Substitutions in a minibinder against an iron-only hydrogenase system regulator

The target is the iron-only hydrogenase system regulator from Bacillota.

Target sequence: MAQGIFVVGILVDDRANHGPEVQSVLTRFGSTILSRNGIPDPTRSRGIITVTMQSEREDSEKLAAELQGIEGVRARVIHLGDALN

Starting minibinder sequence: MNDEDLVKLLARLRVNFPLEGRVFSVFVSIWLDKDGRVVFKIERIEGDEEPTPLERRIIEASFEVVVELLN

Here is the predicted structure of the unmutated complex.
């Protein structure tokens, strides 16, 4: 299957309670992650994380689905293009 | 205060591209507009070299997706 480049945005309500579970999921997908960073939310106690994956589309969808299964977590995926490696 | 008062946060974010061995410092302004929506502006990207077109798209898309999640 051709691989693609996907950006996954992650919003974590109540970061203290749900952050560790988010990190656990990200660790399981770590071999596909090209970049990640946290973004501060100065007005709320939410966590904002972005990750970029090089993977098949199915893997990016699986990551997002697993994240959205966590209480207080929302995730969105943007497909940037195909990887031709 | 009126609707022109903006709380602006300047931040430096590290964006790593480990497969290429490249790290960028991305300088962003973050604020709330008059409607309470979160706005980001990439001010500058610093690194040993310019980001490739793909790297630039990845950096930009990261903030686009965050805007969608917050607003």

Every structure and every change in binding below is computed, not measured.

1. Entry L69F, in the binder's helix — predicted effect: neutral for binding. The substitution trades a branched aliphatic side chain for a larger aromatic one. Neither the mutant nor its parent, the starting design, has a reliable position on the target, so there are no contacts to compare. L69 stays.

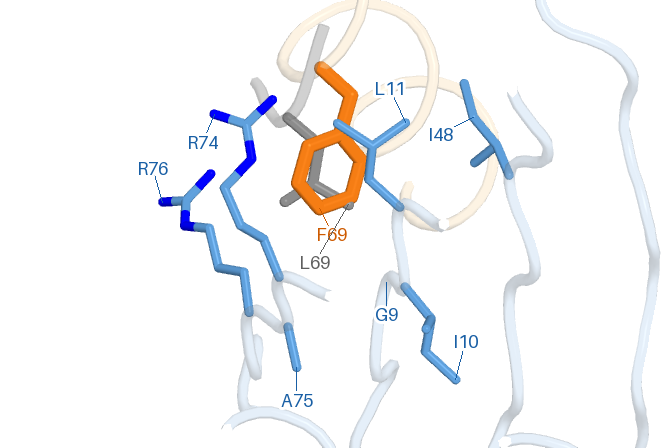
Binder substitution L69F, with the old side chain in gray, the new one in orange, and target residues G9, I10, L11, I48 and R74 to R76 in blue. These views use one predicted model apiece and draw its polar contacts as dashes; the discussion ignores those that don't recur across predictions.

2. Honestly, the L69D/L70Q mutant looks like a wash in the prediction. Two leucines at the end of the helix turn polar, with D69 just grazing target R76 and Q70 grazing target R44. Aspartate could pair with arginine, but so faint a contact seems to offer little. Both leucines stay.

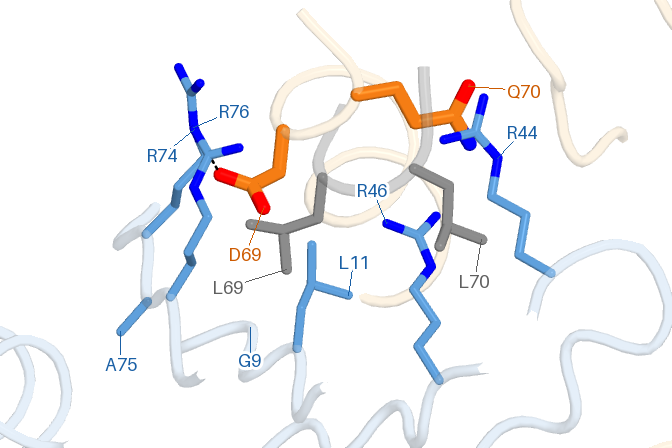
Binder substitutions L69D and L70Q, with target residues including R44, R46, R74 and R76.

3. The V65Y mutant is predicted to bind less strongly than the parent. A compact valine in the helix becomes a bulky ring with a hydroxyl group. Size may be the difficulty, but neither design docks convincingly, so contacts cannot confirm it. V65 is kept.

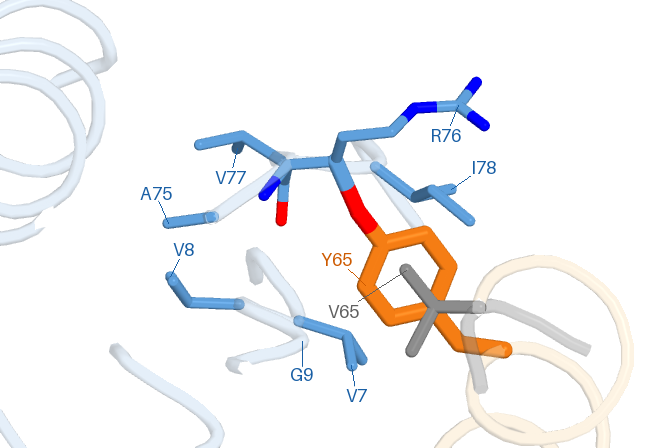
Binder substitution V65Y, with target residues V7 to G9 and A75 to I78.

4. Once L19M is introduced into the binder's first strand, the modelled interaction persists much as before. Methionine is more flexible than leucine and still hydrophobic. The binding mode is uncertain with either residue, and the parent is unchanged.

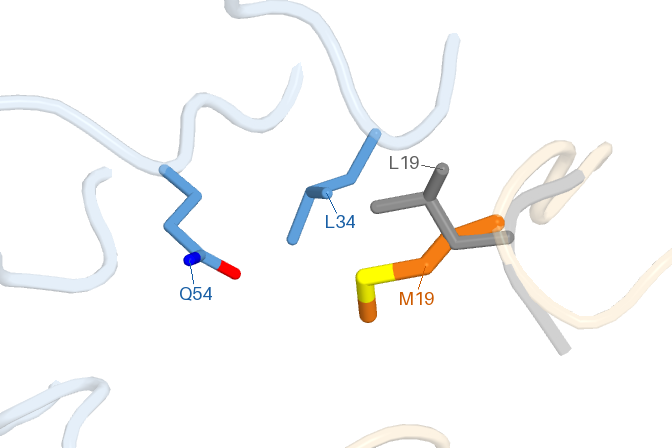
Binder substitution L19M, with target residues L34 and Q54.

5. The V65L mutant is expected to bind the target about as well as the parent. Set beside V65Y, this suggests that the position tolerates a modest aliphatic extension more readily than a large ring, though there is no dependable complex to check this against. Valine remains.

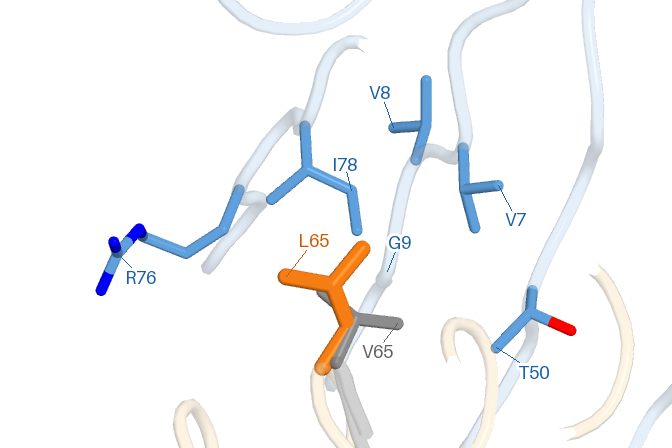
Binder substitution V65L, with target residues V7 to G9, T50, R76 and I78.

6. Entry A61I/L69V — predicted effect: unfavorable for binding. Both substitutions put β-branched side chains into the helix, where they are generally less at home than alanine or leucine. No trustworthy contacts are available, and this mutant alone cannot show which substitution is responsible. Neither is kept.

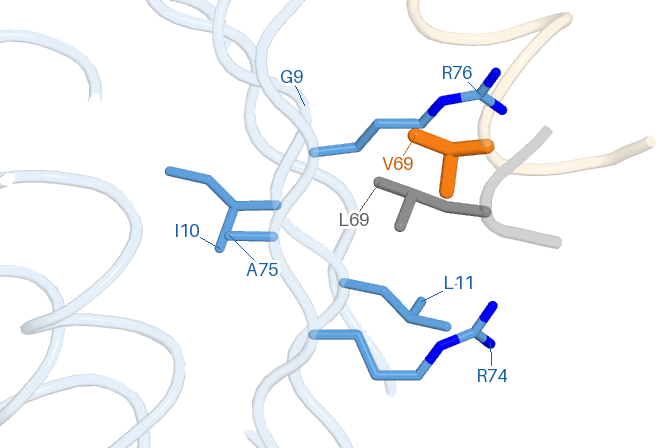
Binder substitution L69V, with target residues G9 to L11 and R74 to R76.

7. On its own, A61I looks like a step backward in the prediction, so it could account for the previous loss without L69V. Extra bulk and a lower helix propensity are both plausible causes, but the binder's placement is too uncertain to tell. A61 stays.

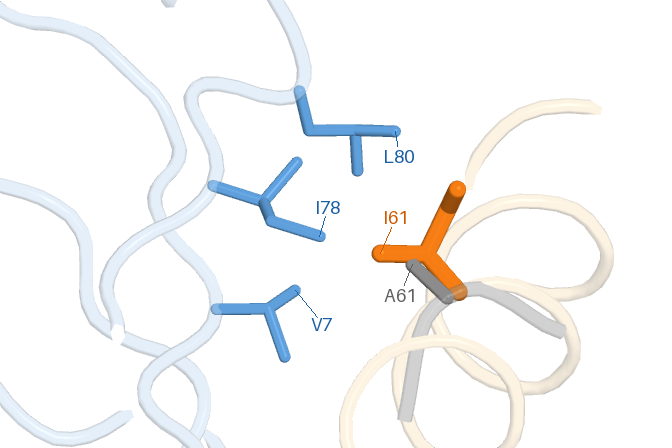
Binder substitution A61I, with target residues V7, I78 and L80.

8. The L69H mutant is computed to bind less strongly than the parent. Histidine brings a polar ring to the end of the helix. Phenylalanine is tolerated here, as is aspartate alongside L70Q, so neither ring shape nor polarity alone explains the loss. The interface remains unresolved, and L69 is retained.

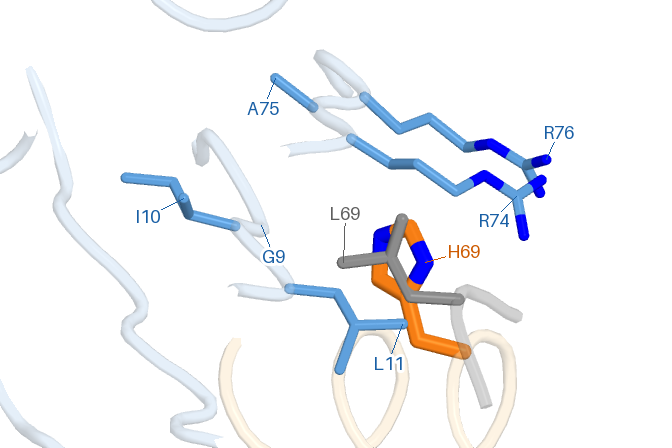
Binder substitution L69H, with target residues G9 to L11 and R74 to R76.

9. With E68L in place, the predicted interaction is essentially unaltered. Exchanging a negative charge on the helix for a hydrophobic side chain still leaves the binder without a well-defined place on the target. The starting design remains the parent.

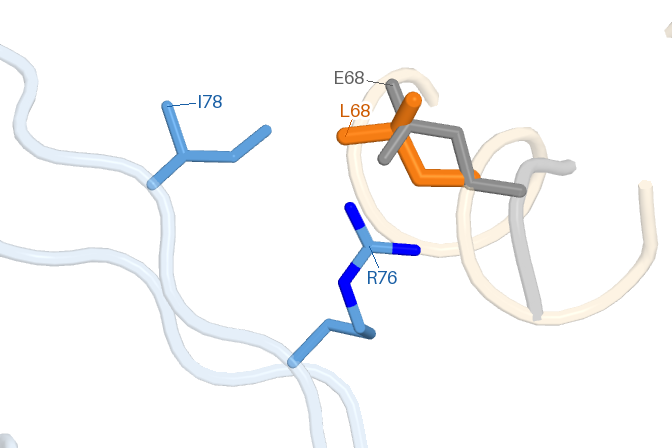
Binder substitution E68L, with target residues R76 and I78.

10. The S62N mutant is predicted to bind the target better. Where the parent has no reliable binding mode, N62 in the helix now hydrogen-bonds to T50 and T52 on a target strand and rests against T50. Asparagine reaches farther than serine, and its amide can both donate and accept hydrogen bonds, which probably suits these threonines and helps locate the helix. This mutant becomes the parent.

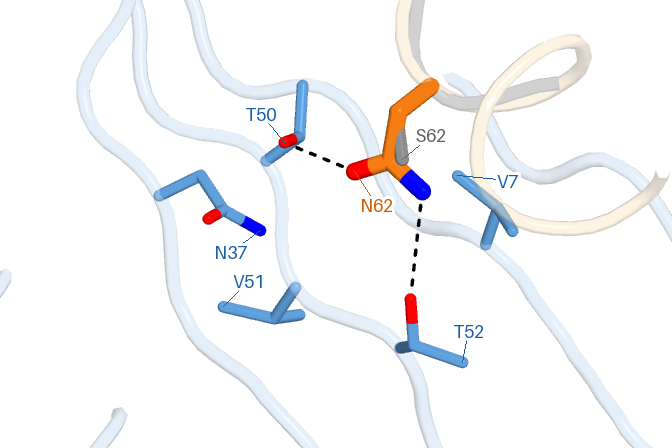
Binder substitution S62N, with target residues V7, N37, T50, V51 and T52.

11. Entry P18N, in the first strand — predicted effect: strongly favorable for binding. P18 only brushes target S35, R36 and N37, and N18 only brushes target L34 and S35. The gains lie elsewhere: binder N16 forms a backbone hydrogen bond to target N37, and binder A61 settles against target I78. Proline restricts the backbone and lacks an amide hydrogen, so its removal may let the strand align better with the target. P18N joins S62N in the parent.

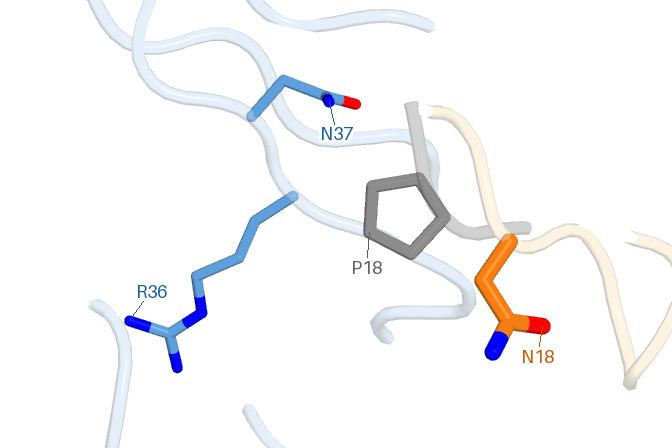
Binder substitution P18N, with target residues R36 and N37.

12. Honestly, the L13W/E68F mutant looks like a large step backward in the model. In the first strand, W13 keeps leucine's contact with target P40 and adds P42. In the helix, F68 presses against target R76 and I78, which E68 hardly reaches. However, binder A61 loses its contact with target I78. The large rings may push the binder out of its seat, though their effects cannot be separated. Both are dropped.

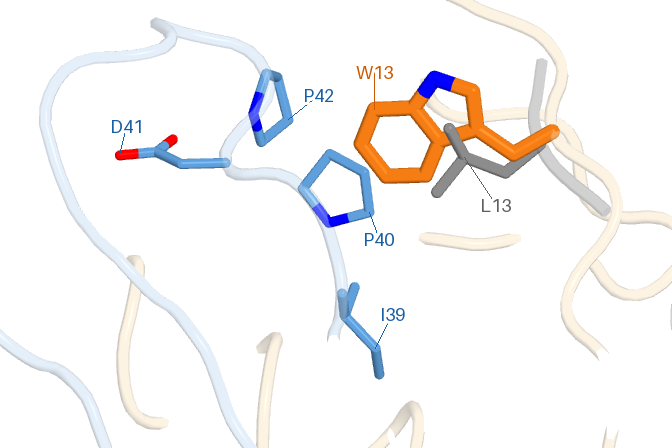
Binder substitution L13W, with target residues I39, P40, D41 and P42.

13. The L69N mutant is predicted to bind far less strongly than the parent. L69 lies across two target strands, against G9, I10, L11, R74, A75 and R76, whereas the mutant no longer docks reliably. Asparagine is similar in size but polar, and probably cannot replace this nonpolar packing. The neutral result for L69D/L70Q may reflect an earlier parent with no settled interface to lose. L69 stays.

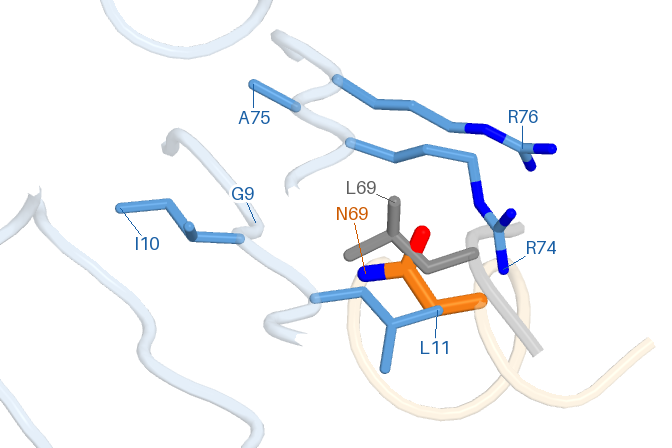
Binder substitution L69N, with target residues G9 to L11 and R74 to R76.

14. Once A61L and L70M are introduced into the helix, the computed interaction weakens. L61 meets target V7, I78 and L80 just as alanine does, M70 keeps leucine's contact with target I48, and binder L54 gains a contact with target L80. These contacts do not explain the loss. Crowding at position 61 would fit the A61I result, but L70M may also contribute. Neither is kept.

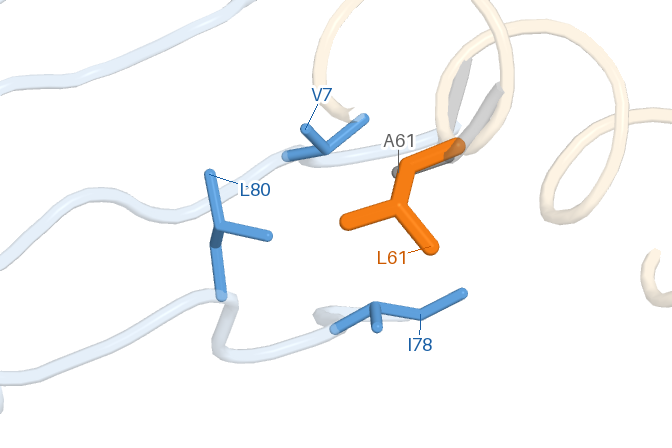
Binder substitution A61L, with target residues V7, I78 and L80.

15. The N18F/N62S mutant is expected to bind the target much worse. S62 touches target T50 but lacks the hydrogen bonds that N62 makes to T50 and T52. F18, like N18, only skims the target, now at S35 and N37. Binder N16 also loses its backbone bond to target N37, and binder I58 leaves target I5. Undoing S62N is a likely cause, although the bulky F18 may disturb the strand too. Both asparagines stay.

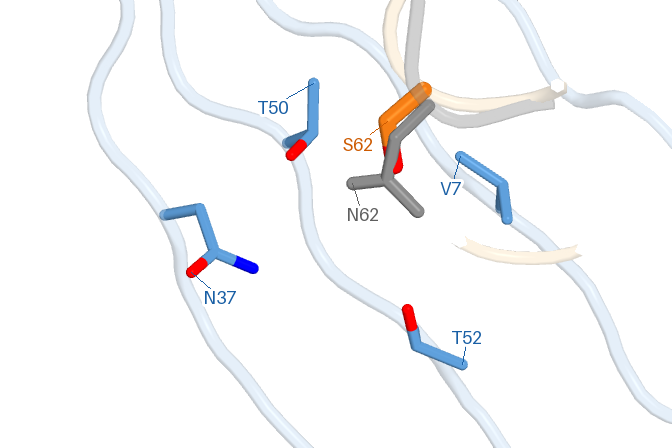
Binder substitution N62S, with target residues V7, N37, T50 and T52.

16. Entry N16D/I30F — predicted effect: favorable for binding. D16 preserves the backbone hydrogen bond to target N37, and F30, in the second strand, sits against target P42 as isoleucine does. Elsewhere, binder V65, E68 and L70 gain packing against target V8, I78 and P42 respectively, while binder F40 loses target I39. Aromatic rings often stack well on proline, so F30 may help seat the binder, but neither substitution is tested alone. Both are carried forward.

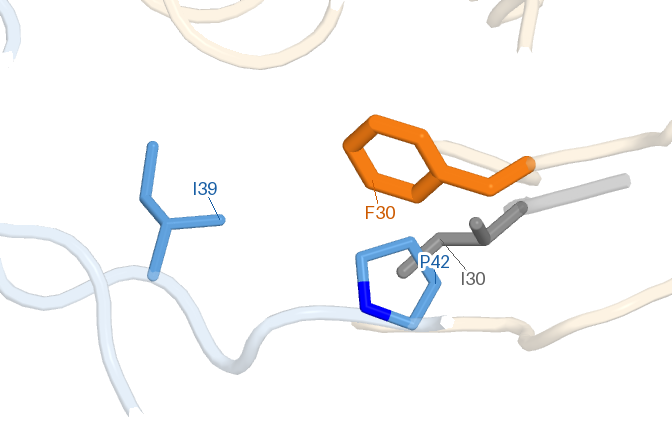
Binder substitution I30F, with target residues I39 and P42.

The best design overall carries N16D, P18N, I30F and S62N. Its interface is modelled with confidence, and it is predicted to bind far better than the starting design.

Final sequence: MNDEDLVKLLARLRVDFNLEGRVFSVFVSFWLDKDGRVVFKIERIEGDEEPTPLERRIIEANFEVVVELLN

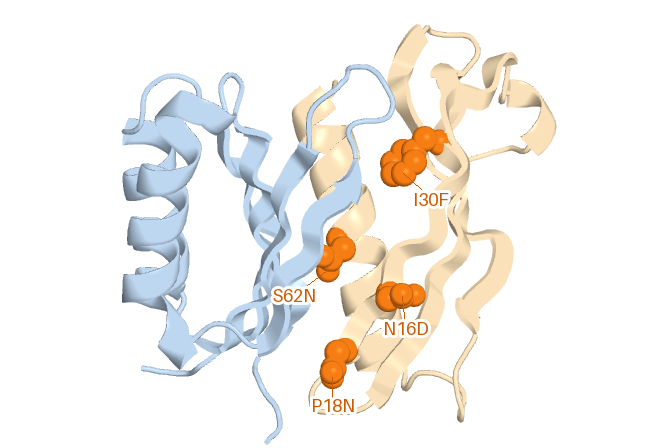
The whole final complex, with the target in pale blue, the binder in pale orange, and the side chains that differ from the start as orange spheres.

Against this target, the predictions favor a largely hydrophobic helix face laid across the target's strands, with a polar anchor at binder N62, which in the final design hydrogen-bonds to target T50. Around it, they favor a small alanine at binder position 61 against target V7, I78 and L80, a modest aliphatic side chain at 65 over target V7 to G9, and leucine at 69 across target G9 to L11 and R74 to R76. Binder I58, F63, V66 and L70 extend this nonpolar surface.

In the binder's strands, the predictions favor asparagine over proline at 18, along with a backbone hydrogen bond from position 16 to target N37. Binder L13 covers target P40, while L10 and F30 cover target P42, with D16 and F30 supported only as a pair. The predictions argue against isoleucine at 61, serine at 62, tyrosine at 65, asparagine or histidine at 69, and the pairs L13W/E68F and A61L/L70M, both of which add contacts yet weaken modelled binding.